# Side-chain swaps in a minibinder for RecX

The target was the regulatory protein RecX from Pseudomonadota.

Target sequence: MNAKRPLSLKVRALQWLSQREHSRSELRQRLLRLAAAPHAAPRGHAVSEADAELEPATDNQDLAADEPVDHAAEVDAMLDWLQAHRYLSDARFIESRVQVRAQRFGNARIEGELRQHGVDLDATTRQQLRDTELDRARALWQRKYGTAAPDSAGRMKQMRFLAGRGFSSEVVRKVVKGDDGA

Starting binder sequence: NDDDDDDDDDEEEEEFLELLKKMSKRLFDLVKKYKDSGGGDRSLNRIRRYLALIIVVYEEYLQ

Co-folded model of the target and the binder:
């Protein structure tokens, strides 16, 4: 455990990516937070007294660390490297997130989450989500309720649940009230 | 007498070897998942990223 040098940003990024896919924007935020931490500056000179002799001009003004631009440039170069080597991929992130979310959420919720990451669905995936939204909502409804509501208040409660999960109003009506088959 | 320096090198080497053991176990688990998945692209991409991690850790820590 003799880590005299903190792990580089590249190592930390690869550690995170080894656990799951990330969007570029998500990983950027994590790396910027890591780089800006006062005691975790990876290339800071929190050195021993012997090292301080070799670099006496370092006064460690971490409290006035006014160089977020320098960290941003370093982080963006790292992200470009990760993308060039295909270790980071928004496309794989989208695929992974859609697979996980589609079981419990409607299309509006999924698309909203992806927009927060600065990404969007491709046309093929968007069409697949449109084609499956009704079946996905029925499966969720069946797991949650399993039976028709006994009255209008019960139907409204079921509709609010599905709408809160981001299913379209057309899909919600069809699942809870049935459709007229057109 | 430089026995203290030798002791420090041995301790650092033992810590690194323990890290390698942990990473090797994790890599084995990822390879097993790849085989269990029938060679799926998702499992292969996880292996590729983990191997990249091992290589970079090795290059930065030993070199």
């Amino acid at each position: 455990m003799n880590a005299k040098r903190p792990l580089s940003l590249k190592v930390r990024a690869l550690q995170w990516l080894s656990q799951r896919e990330h969007s570029r924007s998500e990983l950027r935020q994590r790396l910027l937070r890591l780089a800006a931490a006062p005691h975790a500056a990876p290339r800071g000179h929190a050195v021993s007294e012997a090292d301080a002799e070799l670099e006496p001009a370092t006064d460690n003004q971490d409290l006035a660390a006014d160089e977020p631009v320098d960290h941003a440039a370093e982080v963006d170069a790292m992200l470009d490297w990760l993308q060039a080597h295909r270790y980071l991929s928004d496309a794989r992130f989208i695929e992974s997130r859609v697979q996980v979310r589609a079981q419990r959420f409607g299309n509006a919720r999924i698309e909203g989450e992806l927009r927060q990451h600065g990404v969007d669905l491709d046309a093929t995936t968007r069409q697949q989500l449109r084609d499956t939204e009704l079946d996905r909502a029925r499966a969720l409804w069946q797991r949650k309720y399993g039976t028709a509501a006994p009255d209008s208040a019960g139907r409204m409660k079921q509709m609010r649940f599905l709408a809160g999960r981001g299913f379209s109003s057309e899909v919600v009506r069809k699942v809870v009230k049935g459709d007229d088959g057109a | 007498n430089d026995d203290d320096d030798d002791d420090d090198d041995d301790e650092e080497e033992e810590e690194f070897l323990e890290l390698l053991k942990k990473m090797s176990k994790r890599l084995f688990d990822l390879v097993k998942k790849y085989k269990d998945s029938g060679g799926g692209d998702r499992s292969l991409n996880r292996i590729r990223r983990y191997l990249a991690l091992i290589i970079v850790v090795y290059e930065e820590y030993l070199q």

All structures and outcomes were computed rather than measured, with each effect derived by comparing predicted interfaces.

## The binder's second helix and the patch around target Leu14

In round 1, L53K/E60K was applied to the starting design and was predicted to disfavor binding. Binder Leu53 had rested against target Val11, Leu14 and Gln15, whereas lysine lay against Ser18. Binder Glu60 had hydrogen-bonded to target Ser8, and its replacement leaned on Leu7. The binder shifted, and its Arg49 lost a salt bridge to target Glu21. New hydrogen bonds from binder Asn45 apparently did not compensate. The starting design remained the current lead.

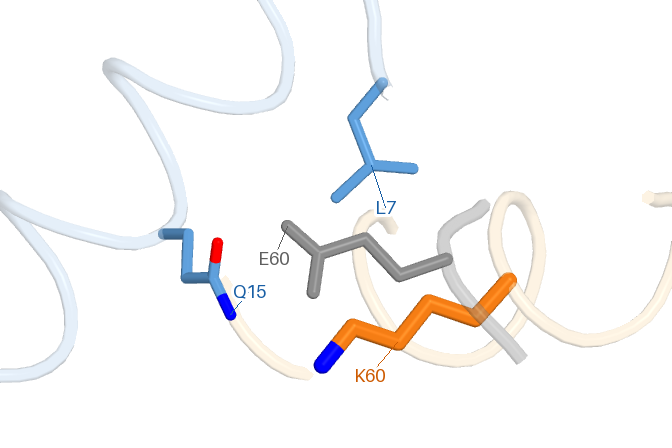
E60K near target Leu7 and Gln15, with the old binder laid onto the new pose, the old side chain in gray, the new one in orange and target residues in blue. In every panel, a dashed line is a polar contact in that particular model; the discussion ignores those that don't recur across predictions.

In round 2, the E15Q/L53E variant of the current lead was predicted to be a much weaker binder. It could not be placed reliably on the target, so its contacts were unknown. Binder Glu15 had made no steady contact, which made position 53 the likelier cause: a carboxylate would be costly to bury against target Val11 and Leu14.

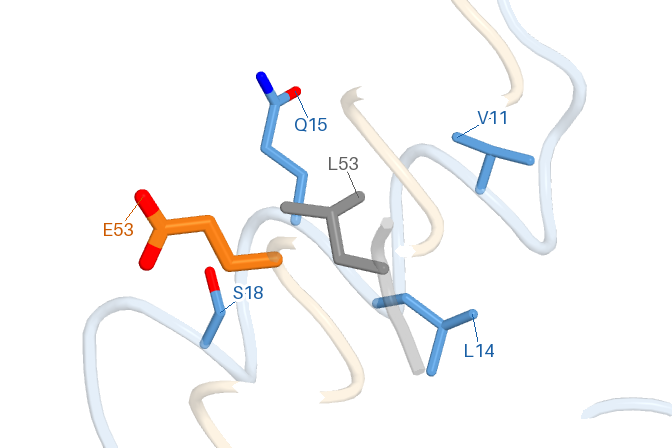
L53E with target Val11, Leu14, Gln15 and Ser18.

Round 3 compared R49K/L53P with the current lead, and the computed outcome was strongly negative for binding. No dependable arrangement emerged. Binder Arg49 had paired with target Glu21, hydrogen-bonded to the Leu17 backbone and lain against Leu17 and Tyr87. Lysine keeps the charge but offers fewer hydrogen-bonding options, while proline at 53 would tend to break the helix. Either swap could have been responsible.

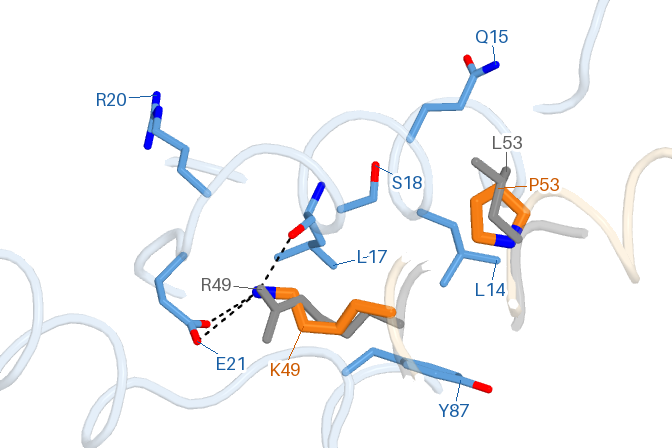
R49K/L53P among target Leu14, Gln15, Leu17, Ser18, Glu21 and Tyr87.

Applied to the current lead in round 4, E12Q/L53T was predicted to disfavor binding heavily. Binder residue 12 only grazed the target, at Asn2 before and Arg5 after. Binder Thr53 still met target Leu14 and Gln15 and hydrogen-bonded to the Leu14 backbone, but it no longer reached Val11. Binder Asn45 also left target Arg92. A short, polar side chain at 53 probably covered the hydrophobic patch too poorly for the new bond to pay off.

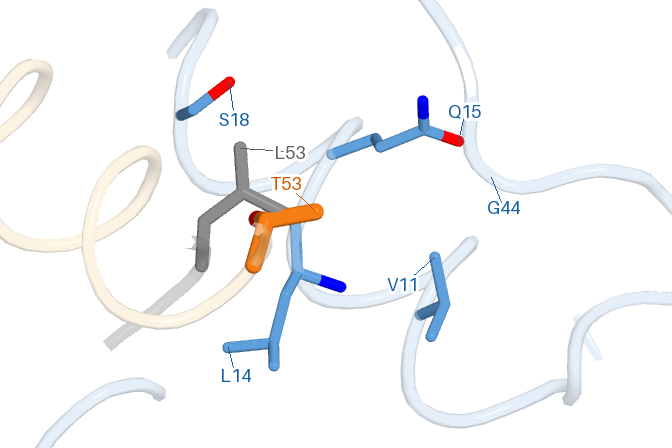
L53T beside target Val11, Leu14, Gln15 and Ser18.

## The second helix from target Ser8 to Gln99

In round 5, R42P/E60A gave a far weaker predicted binder than the current lead, with no trustworthy placement. Binder Arg42 had hydrogen-bonded to target Gln99, and binder Glu60 to target Ser8. Neither new side chain could make such a bond, so the helix plausibly lost a tether at each end of its contact surface.

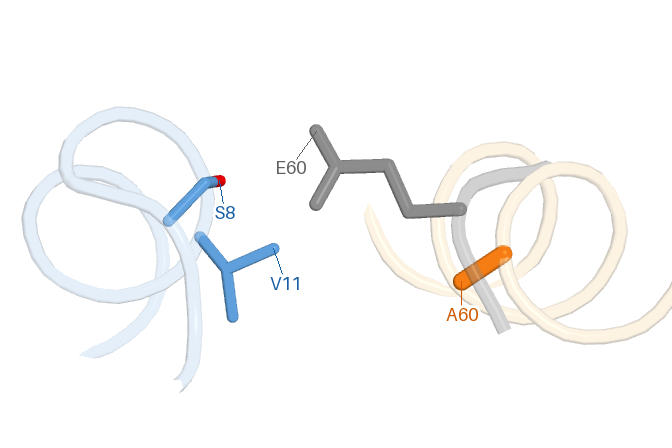
E60A near target Ser8 and Val11, with the variant laid onto the earlier design's pose.

For R48F/V57A in round 6, the computed outcome against the current lead was sharply negative for binding. The binder's position became uncertain. Its Arg48 had hydrogen-bonded to the backbone of target His85 and rested on Tyr87, and its Val57 had touched target Val11. Phenylalanine cannot donate that bond and alanine offers less nonpolar surface, so both swaps may have contributed.

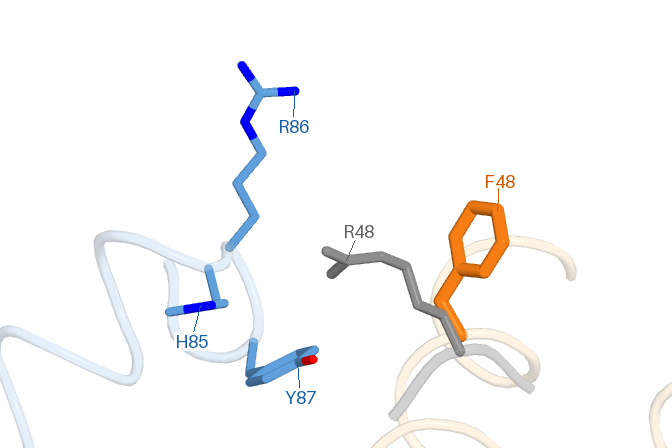
R48F beside target His85, Arg86 and Tyr87.

Round 7 applied E12H/N45A/A52Y to the current lead, a change expected to disfavor binding strongly. The complex had no well-defined arrangement. Binder Glu12 had been peripheral, but Asn45 had touched target Arg92, and Ala52 had nestled against target Leu14 and Tyr87. A tyrosine ring may not have fitted where a methyl group had sat.

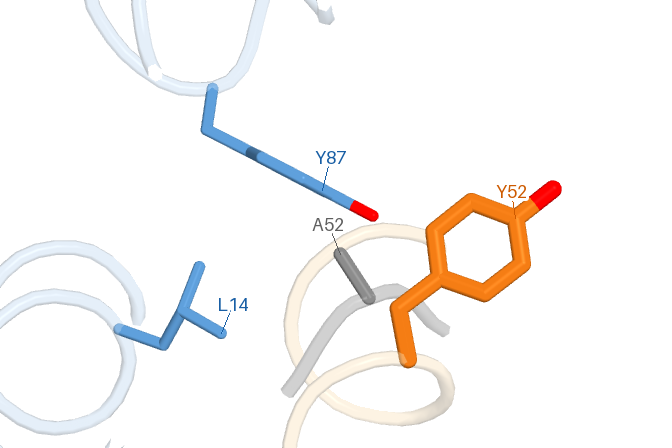
A52Y with target Leu14 and Tyr87.

As a variant of the current lead, Y50F/A52M in round 8 was modelled as a far weaker binder. It too lacked a reliable placement. Binder Tyr50, which had lain against target Ser18, lost only its hydroxyl, while residue 52 again grew considerably. This suggested limited room beside target Leu14 and Tyr87, although neither enlargement of Ala52 was tested alone.

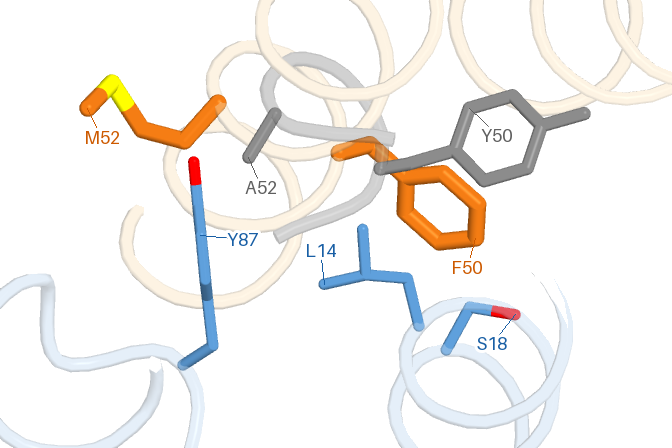
Y50F/A52M near target Leu14, Ser18 and Tyr87.

## Both binder helices and the target's N-terminal region

Round 9 set E12L/Y50L against the current lead, and the computed outcome was positive for binding. Neither leucine made much contact: binder Leu12 brushed target Lys4, and Leu50 met target Ser18 more lightly than tyrosine had. Elsewhere, binder Arg26 gained a hydrogen bond to the Ser18 backbone, and binder Tyr61 settled against target Arg5 and Leu7. The benefit may therefore have been indirect, perhaps through a better seating of the helices. This variant became the current lead.

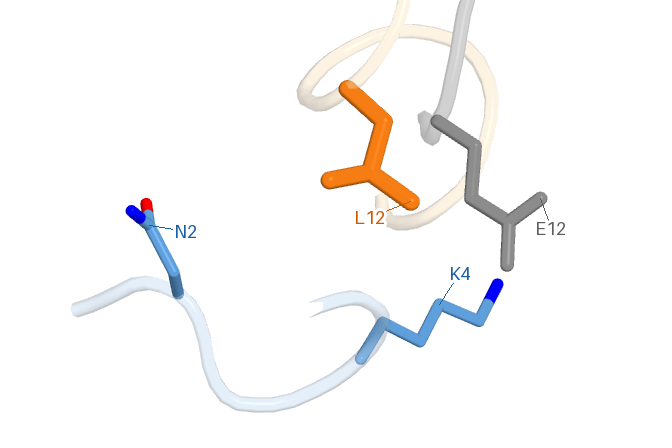
E12L near target Asn2 and Lys4.

Applied to that lead in round 10, L19V/I55L was predicted to disfavor binding. Binder Val19 reached target Val11 and Gln15, where leucine had made no steady contact, and residue 55 had none in either form. Binder Arg26, however, gave up its bond to the target Ser18 backbone and lay against Gln19. That loss may have outweighed the added packing. Both swaps were dropped.

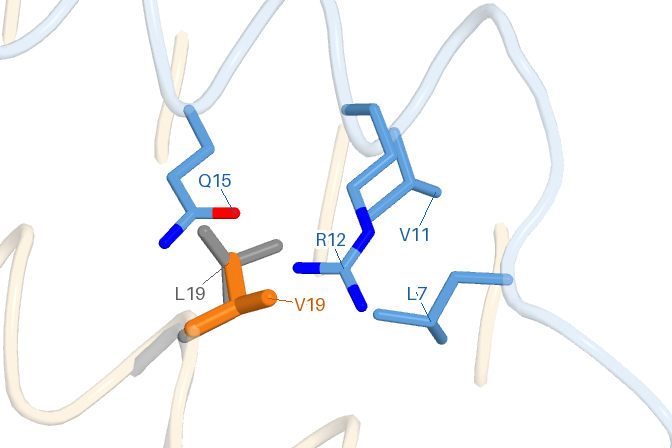
L19V near target Leu7, Val11, Arg12 and Gln15, with the old binder laid onto the new pose.

In round 11, the N45Q/R48E/A52G variant was predicted to bind far more weakly than the current lead and could not be positioned with confidence. Glutamate at binder position 48 reversed the charge and could not donate arginine's hydrogen bond to the target His85 backbone. Glycine at 52 removed the methyl against target Leu14 and Tyr87 and probably loosened the helix. The lengthening of binder Asn45, beside target Arg92, could not be judged separately.

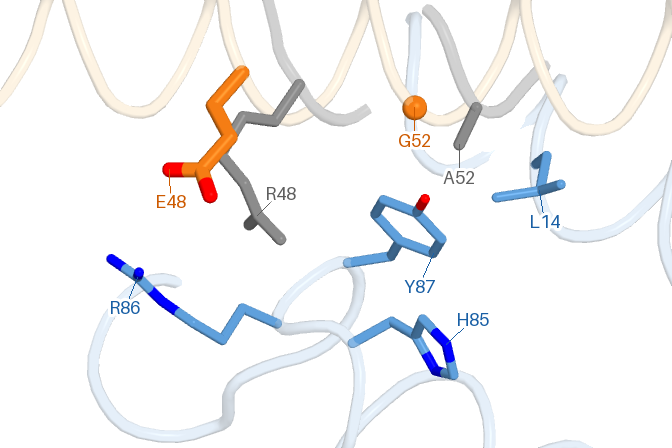
R48E/A52G with target Leu14, His85, Arg86 and Tyr87.

Round 12 compared E15K/L53M with the current lead, giving a computed outcome that was positive for binding. Binder Leu53 had been touching target Leu14 and Gln15, whereas methionine spanned Leu14, Leu17, Ser18 and Tyr87. Its flexible, nonpolar chain seemed to suit this surface. Binder Lys15 lay along target Leu7, where glutamate had merely skimmed Asn2, so the credit could not be divided.

The binder also shifted, bringing its Leu19 onto target Gln15 and its Met23 onto Ser18. Its Arg42 and Arg48 lost their bonds to target Gln99 and His85, which evidently were dispensable in this pose. Both swaps were carried forward.

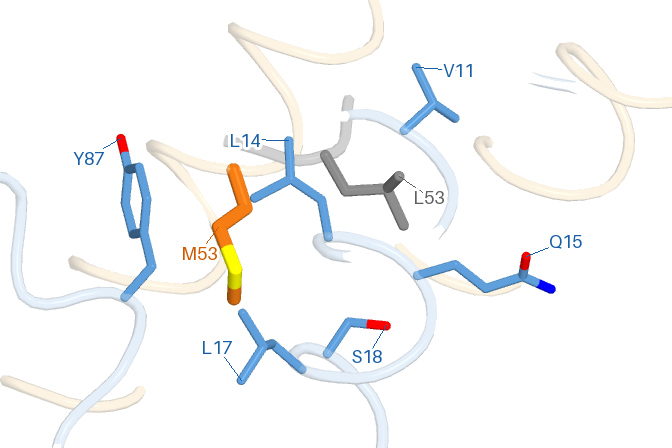
L53M among target Val11, Leu14, Gln15, Leu17, Ser18 and Tyr87.

## The surface from target Val11 and Ser18 to Tyr87

Applied to the current lead in round 13, L19V/R42K/V56E was predicted to favor binding. Binder Glu56 kept valine's contacts with target Leu14 and Trp81, and also reached and hydrogen-bonded to Tyr87. Its methylenes could plausibly serve the nonpolar surface while its tip found a polar partner. Binder Lys42 preserved the salt bridge that arginine had by then formed with target Glu95.

Binder Val19 added target Val11 to the existing Gln15 contact. The same swap had accompanied a loss in round 10, so its value may have depended on the pose or the other swaps. Binder Asp5, Asp8 and Met23 also gained contacts, with target Asn2, Lys4 and Leu14 respectively. The variant became the current lead.

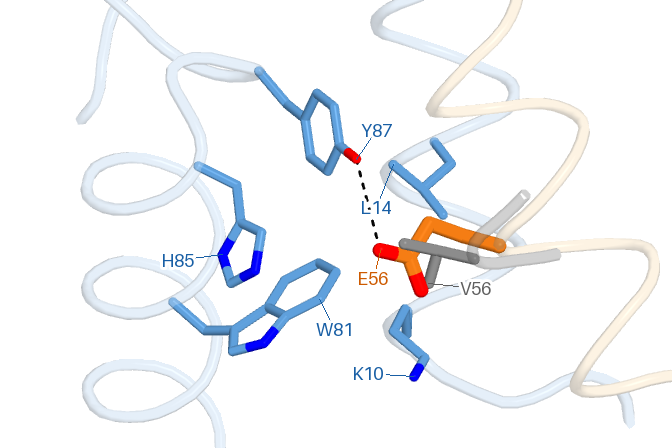
V56E with target Lys10, Leu14, Trp81, His85 and Tyr87.

In round 14, D5S/V19F/M53F gave a weaker predicted binder than the current lead. Binder Ser5 lost aspartate's hydrogen bond to target Asn2, and Phe19 lost valine's hold on target Val11 and Gln15. Binder Phe53 kept target Leu14 and Ser18 but traded Leu17 and Tyr87 for Val11 and Gln15. The binder moved, and its Asp8, Leu12 and Lys15 lost contacts with the target's N-terminal loop. The rigid rings may have prevented both helices from seating well together.

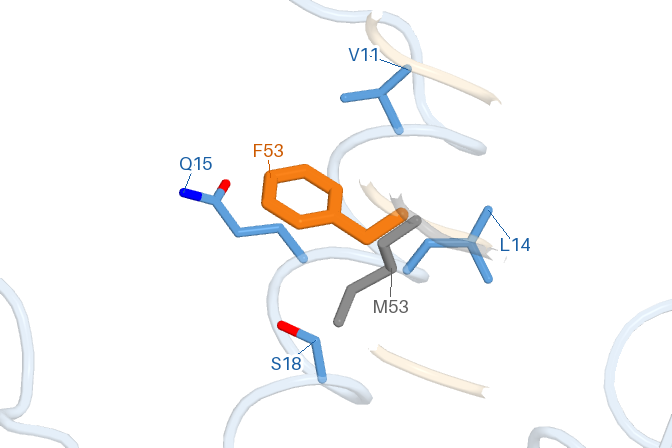
M53F near target Val11, Leu14, Gln15 and Ser18, with the old binder laid onto the new pose.

For E14R/R26N in round 15, the computed outcome against the current lead was essentially flat for binding. Binder residue 14 had no steady target contact with either charge. Binder Asn26 kept arginine's bond to the target Ser18 backbone and also bonded to its side chain, while binder Asp5 lost its packing against target Asn2. A neutral amide seemed adequate here, but the current lead was retained.

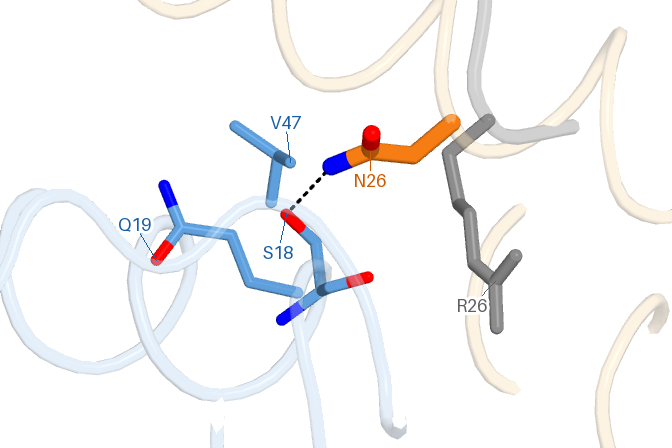
R26N beside target Ser18 and Gln19.

Applied to the current lead in round 16, D6T/R26N was predicted to disfavor binding severely, leaving no credible placement. Binder Asp6 had made no steady target contact, and R26N had been tolerated alongside E14R, so the contacts did not explain the result. Neither swap was kept.

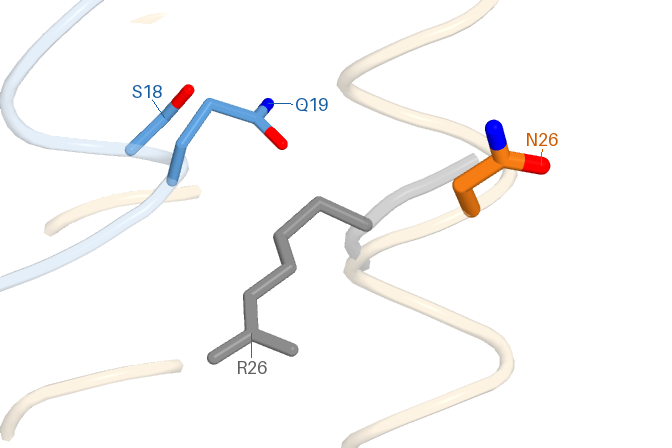
R26N near target Ser18 and Gln19, with the variant laid onto the earlier design's pose.

## The whole interface

The best design came from round 13 and carried E12L/E15K/L19V/R42K/Y50L/L53M/V56E. Its interface was modelled with confidence, and its predicted binding was far better than that of the starting design.

Final binder sequence: NDDDDDDDDDELEEKFLEVLKKMSKRLFDLVKKYKDSGGGDKSLNRIRRLLAMIIEVYEEYLQ

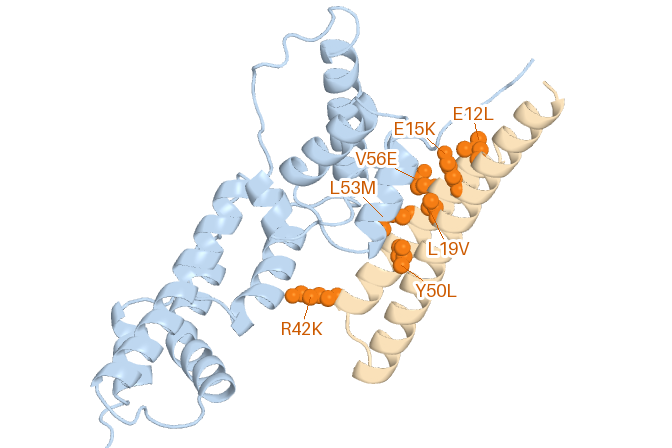
The whole final complex, with the target in pale blue, the binder in pale orange and side chains that differ from the start as orange spheres.

The predictions favored a nonpolar core around target Val11, Leu14, Leu17 and Tyr87. On the binder's second helix, this meant a flexible hydrophobic Met53, a small Ala52, and Val57 against target Val11 and Leu14. On the first helix, Leu12, Lys15, Phe16, Val19 and Met23 covered the target from Arg5 to Ser18.

Around that core, the predictions favored matched polar partners. Binder Glu56 bonded to target Tyr87, Glu60 to Ser8 and Lys10, Arg49 to Glu21, and Lys42 to Glu95. Binder Asp5 bonded to target Asn2, and a hydrogen-bond donor at binder position 26 met the target Ser18 backbone.

The predictions argued against charged, short polar or aromatic residues at binder position 53, prolines in the second helix, bulk or glycine at 52, and loss of the acid at 60. Because every swap came with others, these preferences remained inferences from combinations.